# Antibody side chains at a methyltransferase surface

The target is an S-adenosyl-L-methionine-dependent methyltransferase from Armillaria, possibly a single domain of it.

Target sequence: MDSIDFARLVLEQLHFAPPTTSLFDKTALGNMEILELGAGTGLLSIALSTWVKNYTVTDIHEILPLLEKNILLNYAGSTDTTNISIAELDWLSLHATPAKQRSRLFQFPAVDLVFVVDCIYHPSLMPALVDTIDYLSTPGRTTVTVVVELRDEDAVRVFLELWLGTPDWEIWRIGRSNGLPRPYVIWVGRKVDGGNRQGSDYEGKA

Starting antibody Fv, with heavy (HC) and light (LC) chains each numbered sequentially: VH: EVQLVESGGGLVQPGGSLRLSCAASGFTININIMSWVRQAPGKGLEWVATIVGYGSRTYYLDSVKGRFTISRDSSKNTLYLQMNSLRAEDTAVYYCAPITAAPFDYWGQGTLVTVSS VL: DIQMTQSPSSLSASVGDRVTITCKASQNIDKFLAWYQQKPGKAPKTLIYLASNLQTGVPSRFSGSGSGTDFTLTISSLQPEDFATYFCLQVYSLRATFGQGTKVEIK

Computed backbone of the complex, before any changes:
Amino acid sequence: MDSIDFARLVLEQLHFAPPTTSLFDKTALGNMEILELGAGTGLLSIALSTWVKNYTVTDIHEILPLLEKNILLNYAGSTDTTNISIAELDWLSLHATPAKQRSRLFQFPAVDLVFVVDCIYHPSLMPALVDTIDYLSTPGRTTVTVVVELRDEDAVRVFLELWLGTPDWEIWRIGRSNGLPRPYVIWVGRKVDGGNRQGSDYEGKA
Amino acid sequence: EVQLVESGGGLVQPGGSLRLSCAASGFTININIMSWVRQAPGKGLEWVATIVGYGSRTYYLDSVKGRFTISRDSSKNTLYLQMNSLRAEDTAVYYCAPITAAPFDYWGQGTLVTVSS
Amino acid sequence: DIQMTQSPSSLSASVGDRVTITCKASQNIDKFLAWYQQKPGKAPKTLIYLASNLQTGVPSRFSGSGSGTDFTLTISSLQPEDFATYFCLQVYSLRATFGQGTKVEIK
Repeated sequence: MDSIDFARLVLEQLHFAPPTTSLFDKTALGNMEILELGAGTGLLSIALSTWVKNYTVTDIHEILPLLEKNILLNYAGSTDTTNISIAELDWLSLHATPAKQRSRLFQFPAVDLVFVVDCIYHPSLMPALVDTIDYLSTPGRTTVTVVVELRDEDAVRVFLELWLGTPDWEIWRIGRSNGLPRPYVIWVGRKVDGGNRQGSDYEGKA
Repeated sequence: EVQLVESGGGLVQPGGSLRLSCAASGFTININIMSWVRQAPGKGLEWVATIVGYGSRTYYLDSVKGRFTISRDSSKNTLYLQMNSLRAEDTAVYYCAPITAAPFDYWGQGTLVTVSS
Repeated sequence: DIQMTQSPSSLSASVGDRVTITCKASQNIDKFLAWYQQKPGKAPKTLIYLASNLQTGVPSRFSGSGSGTDFTLTISSLQPEDFATYFCLQVYSLRATFGQGTKVEIK
């Protein structure tokens, strides 16, 4: 349900909203590489496919057949979905993998946008989700959009505490007037370049 | 490679205090949910305390609440358990570990605490 | 707090036997349950996470099932290295809780 509501908001903004109130810059979308965590049915990717350069949907192995089916059905229904790629990404597997092995085992293109829609529902999953967000994000490039329905305050608070504790992120909350029909909150985060100077090159200096 | 190394255990009289440390390398404690787990000799595993991230949220086993304090020092990537007013039933091997849904096998070797007259 | 009731507390079995260990949660914990193996003098090792997912490097004779309140660990054909104590752990809550353990001994 959250992905349907968010997809409708985005489509309404792309067709009707003035630039000063839109979540996204229409003219920039055409050059963007997008990745979605926990894509579920793939609805958001199908809604956005004609506006973006490439869209990678990810979920656990058990969900991939549903994504494939829905993307194929919409191609047959004259929505151009040929720029949608499907990939397996299990947050827990990534989180349990030592950092030096991740670049070999979890290979994804550098992306401009990461969508995290309706993914925050159990506190025990949040370290893995934050770690995955951080892994996928390129400093100075990647923006992450998180859409949450305010139903589970414990999971949301754990997620934010962990994300805010992660080095080299700037995080904003989008105001209450986000246009969604339910009590949703949107956070936007951008990974900044500061973390790359932590090291021996400048011992004890910024 | 991930290492978790517990230290600070020892023999202490009832009512005494000890501070346990868990030094982490290859693993960042600030972006994880970290816990202390204990095991009395010949007994099962018992969760003791949990800290989330940089520490605004902590949780304790009822029998240790008010006596034990979980904390961390992010500059040293080290987890602590301050144990006060120790009782004989606190005698155990104490482990630190990230206790989450993730299938970590990151446990230290444990540190033995013995509370005895 | 969520109580985990594990049974049996101990069992004796022969190599090749099928072994079943159960855990019951005092409330619905969805699939947020792990199974651990512990040998004397060692730290626990993960066998199963999220009720049914086999940890890397764990032999396929181990399997986990269940959701909600009732969970099962099965060893399809017990091997000599499987004589150990087994624990379930719920991670649904930040106040995690263990079952009391099941000691599997050679008959």

All structures and outcomes here come from computation, and no affinity has been measured.

## Design 1: HC N32L

If the binder is edited by HC N32L, it is predicted to bind the target far less strongly. HC N32, in CDR-H1, hydrogen-bonds to the target's H95. Leucine is similar in size, but its side chain cannot make that bond, which may explain why the variant has no reliable placement on the target.

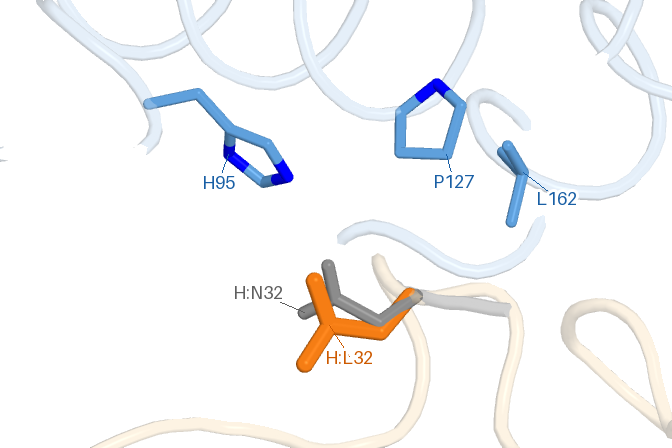
HC N32L near the target's H95, P127 and L162, with the old side chain gray, the new one orange and target residues blue. Throughout, dashed lines are the polar contacts of just the one model drawn; the discussion ignores those that don't recur across predictions.

## Design 2: HC N32D + LC A96P

The HC N32D + LC A96P variant is predicted to lose much of its affinity. Aspartate keeps asparagine's shape but adds a charge and removes the hydrogen-bond donor facing the target's H95. LC A96, in CDR-L3, has no steady target contact, though proline could distort its loop. The complex becomes uncertain, and either swap could be responsible.

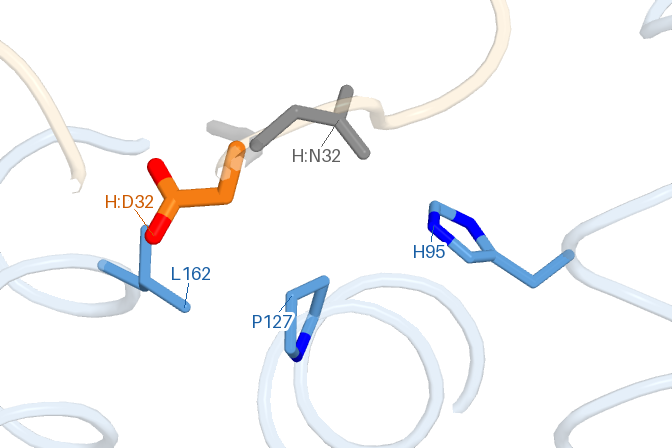
HC N32D laid onto the earlier pose, with the target's H95, P127 and L162.

## Design 3: HC V52N

The HC V52N variant's computed affinity, compared with that of the running best, is far lower. HC V52, in CDR-H2, rests against V158 and L162 on a target helix. No dependable binding arrangement emerges with asparagine, plausibly because an amide gives up water here without finding a polar partner.

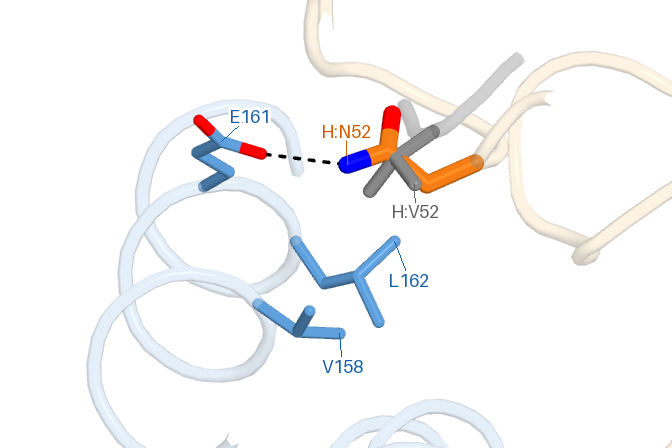
HC V52N beside the target's V158, E161 and L162.

## Design 4: HC I31M

Assuming the binder acquires HC I31M, the complex is expected to be more stable. Both side chains at this CDR-H1 position touch the target's T166. Elsewhere, HC I33 gains contact with the target's V158, while HC Y54 leaves its E161. Flexible, unbranched methionine may let the loops settle better, although the contacts offer no clear cause. This becomes the running best.

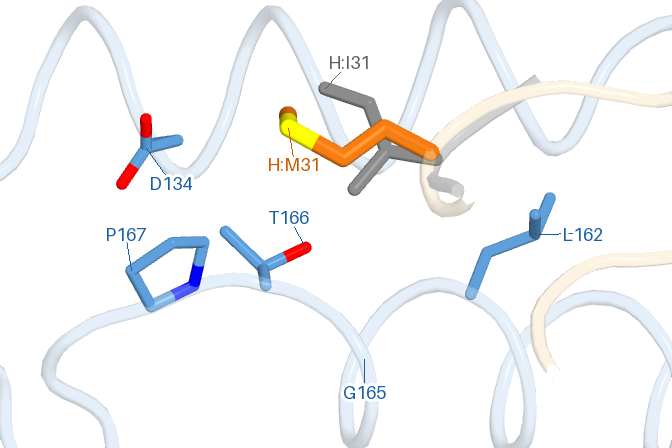
HC I31M among the target's D134, L162, G165, T166 and P167.

## Design 5: HC I33K

Within the binder, the HC I33K swap sharply decreases predicted affinity. HC I33, in CDR-H1, lies against the target's P127 and V158, and the lysine variant cannot be positioned with confidence. Burying a charge against these nonpolar residues is the likely cost.

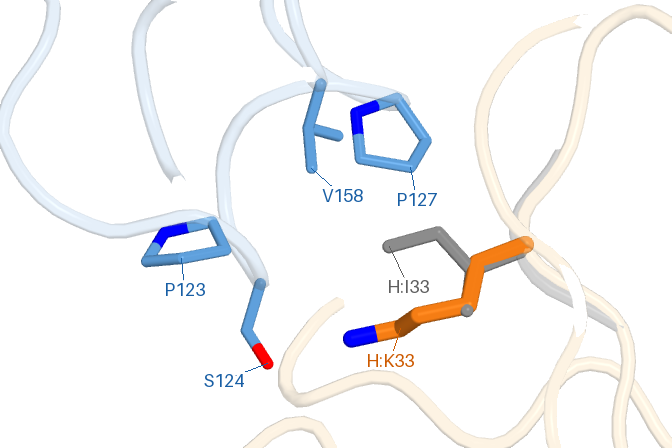
HC I33K laid onto the earlier pose, with the target's P123, S124, P127 and V158.

## Design 6: HC G53W + Y54I

With HC G53W + Y54I, the binder is predicted to bind far less strongly. In CDR-H2, HC G53 only grazes the target's E161 and L162, while HC Y54 covers its G165. The variant finds no convincing fit. Tryptophan may be too bulky for glycine's place, but its effect cannot be separated from that of replacing the tyrosine.

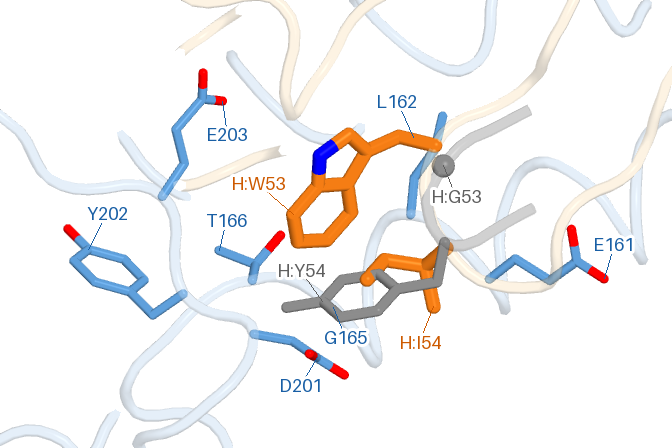
HC G53W + Y54I with the target's E161, L162, G165, T166 and D201 to E203.

## Design 7: HC V52H + LC L50M

The HC V52H + LC L50M variant suffers a large loss of modelled affinity, and its placement is unresolved. Histidine, like asparagine earlier, brings polar atoms to the valine's site against the target's V158 and L162. That is a plausible cause, but the swap of LC L50, which contacts the target's L92 from CDR-L2, may contribute.

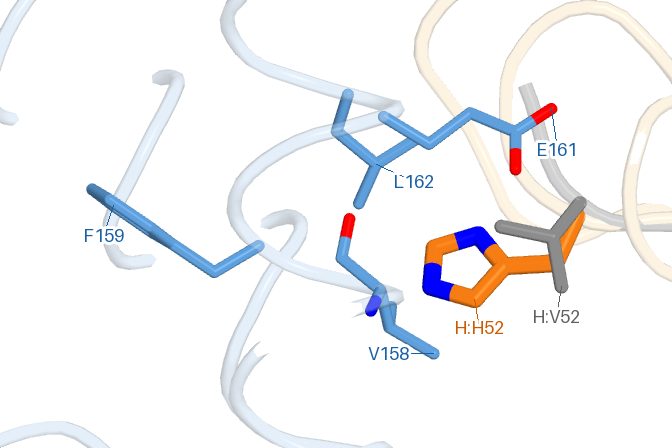
HC V52H laid onto the earlier pose, with the target's V158, F159, E161 and L162.

## Design 8: HC G55Y + S56N

For HC G55Y + S56N, predicted affinity is far below that of the running best. Both original CDR-H2 residues hydrogen-bond to the target's E161 through their backbones, and HC S56 also uses its hydroxyl. No trustworthy complex results after the swaps. Losing glycine's flexibility or serine's short reach could each upset this arrangement.

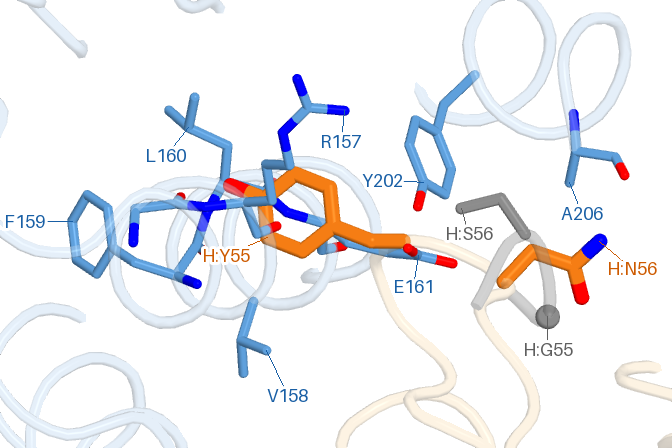
HC G55Y + S56N laid onto the earlier pose, with the target's V156 to E161, Y202 and A206.

## Design 9: LC Y49R + L94F

Assuming the binder acquires LC Y49R + L94F, the modelled complex is far less stable, with no well-defined geometry. Framework residue LC Y49 leans on the target's L92, and LC L94, in CDR-L3, on its P123. Arginine brings charge to one nonpolar contact and phenylalanine brings bulk to the other, so either might interfere.

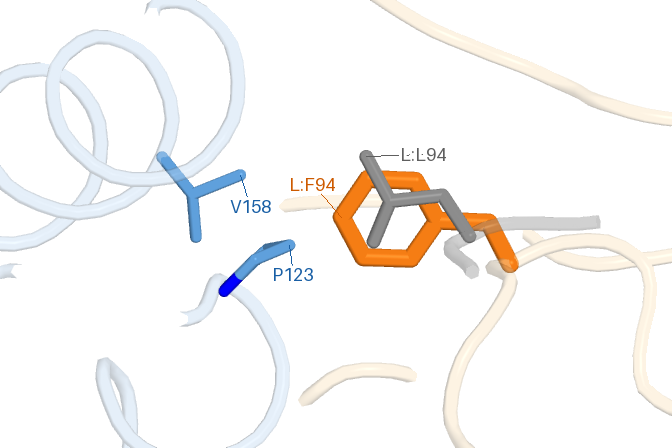
LC L94F near the target's P123 and V158.

## Design 10: LC L50I

The LC L50I swap leaves predicted affinity about the same. Isoleucine meets the target's L92 just as leucine does, suggesting that this contact tolerates a change in branching. The swap is not kept, and the running best still carries only HC I31M.

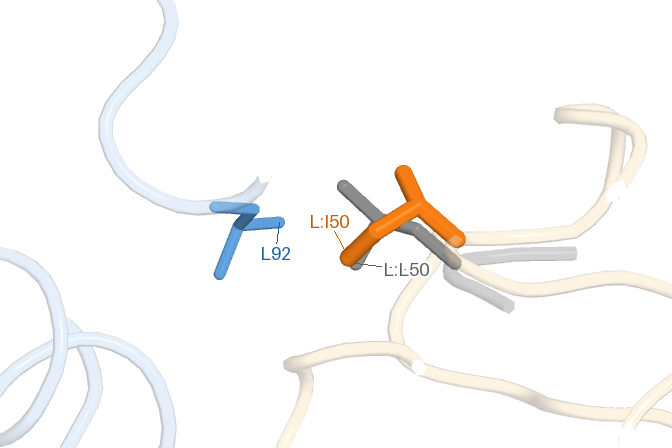
LC L50I beside the target's L92.

## Design 11: HC A102S

If the binder is edited by HC A102S, it is expected to bind more strongly. Serine preserves this CDR-H3 position's contact with the target's H95 and adds a small polar group. New contacts appear elsewhere: HC Y54 with the target's L164, HC T100 with its P127, and HC P103 with its L92. HC I33 loses the target's V158. The gain may reflect a subtle reseating of the loops, and the swap joins the running best.

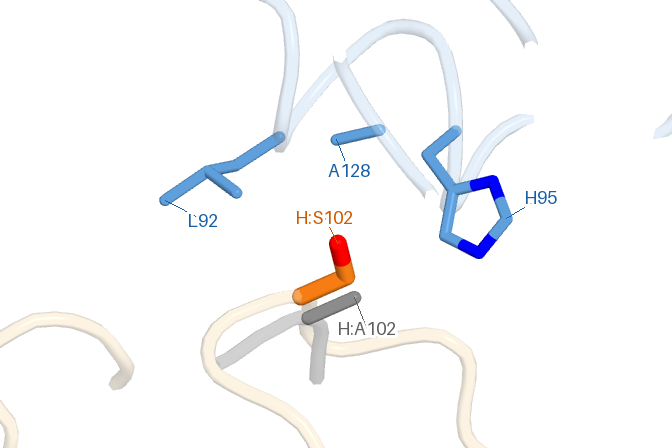
HC A102S with the target's L92, H95 and A128.

## Design 12: HC Y54K

The HC Y54K variant gains predicted affinity. Tyrosine touches the target's L164 and G165 and hydrogen-bonds to the L164 backbone. Lysine keeps the G165 contact and bonds to the target's E161 through its own backbone, with no salt bridge evident.

Meanwhile, HC N30 reaches the target's G165, HC M31 reaches its D134, and HC T100 shifts from its P127 to its S124. HC A101 loses a backbone-to-backbone bond with that serine. Removing the ring may let CDR-H1 approach more closely. The swap is carried forward.

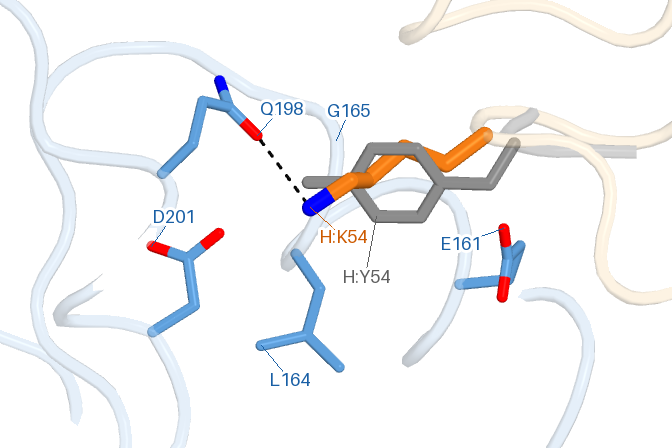
HC Y54K with the target's E161, L164, G165, Q198 and D201.

## Design 13: LC F32T

The LC F32T variant's computed affinity is lower than that of the running best. In CDR-L1, phenylalanine spans the target's H122 and L125, whereas threonine reaches only H122. LC D30 gains a hydrogen bond to that histidine and HC I33 regains the target's V158, but the new contacts of HC N30, M31 and T100 disappear. The ring's broad coverage appears hard to replace, and phenylalanine stays.

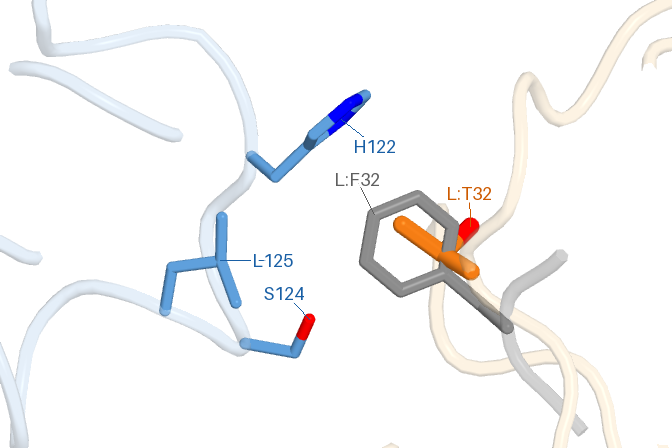
LC F32T beside the target's H122, S124 and L125.

## Design 14: HC R57D + T100S

Assuming the binder acquires HC R57D + T100S, the complex is predicted to be more stable. HC R57, in CDR-H2, forms a salt bridge with the target's D154 but sits against the like-charged R157. Aspartate gives up D154 and forms a salt bridge with R157, to which HC Y59 now also hydrogen-bonds.

In CDR-H3, HC S100 keeps threonine's contact with the target's S124, and HC A101 recovers its backbone-to-backbone bond there. The target's E161 loses contact with HC V52 and its bonds to the HC K54 and S56 backbones. Relieving charge repulsion is an attractive explanation, but neither swap is tested alone. Both are kept.

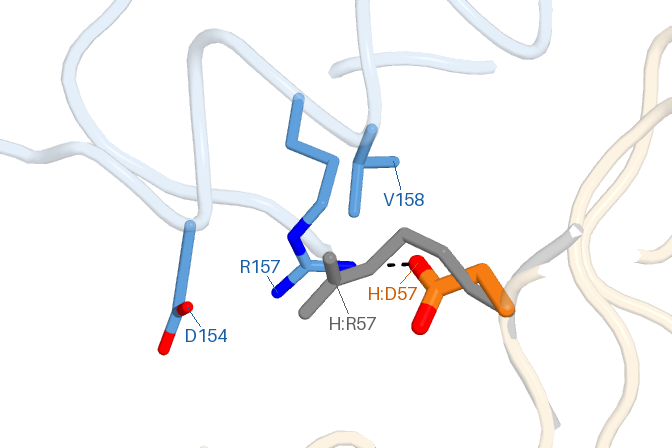
HC R57D with the target's D154, R157 and V158.

## What this target wants from a binder

The best design overall carries HC I31M + Y54K + R57D + T100S + A102S. Its interface is modelled with confidence, and its predicted binding is far better than at the start.

Final sequence: VH: EVQLVESGGGLVQPGGSLRLSCAASGFTINMNIMSWVRQAPGKGLEWVATIVGKGSDTYYLDSVKGRFTISRDSSKNTLYLQMNSLRAEDTAVYYCAPISASPFDYWGQGTLVTVSS VL: DIQMTQSPSSLSASVGDRVTITCKASQNIDKFLAWYQQKPGKAPKTLIYLASNLQTGVPSRFSGSGSGTDFTLTISSLQPEDFATYFCLQVYSLRATFGQGTKVEIK

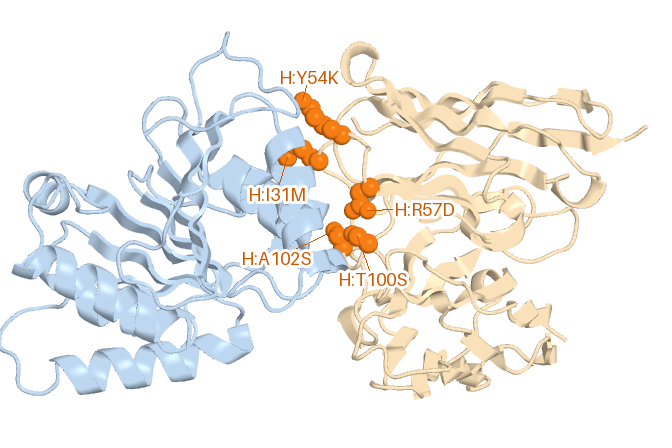
The final complex, with the target pale blue, the binder pale orange and the changed side chains as orange spheres.

The predictions favor nonpolar side chains over the target's hydrophobic patches: HC I33 on P127, HC V52 on V158 and L162, and LC F32 across H122 and L125. The target's L92 is covered by LC Y49 and either leucine or isoleucine at LC 50. Flexible HC M31 and K54 suit the region around its G165 and T166.

They also favor compact polar partners. HC N32 and S102 hydrogen-bond to the target's H95 in the final model, and HC S56 to its E161. HC D57 complements the target's R157, though its support comes from a paired swap. Backbone bonds from HC A101 and LC V91 hold the target's S124.

The predictions argue against a polar side chain at HC 52, a positive charge at HC 33, giving up the amide at HC 32, and shrinking LC F32. More tentatively, since those swaps come in pairs, they discourage bulky replacements for HC G53 and G55.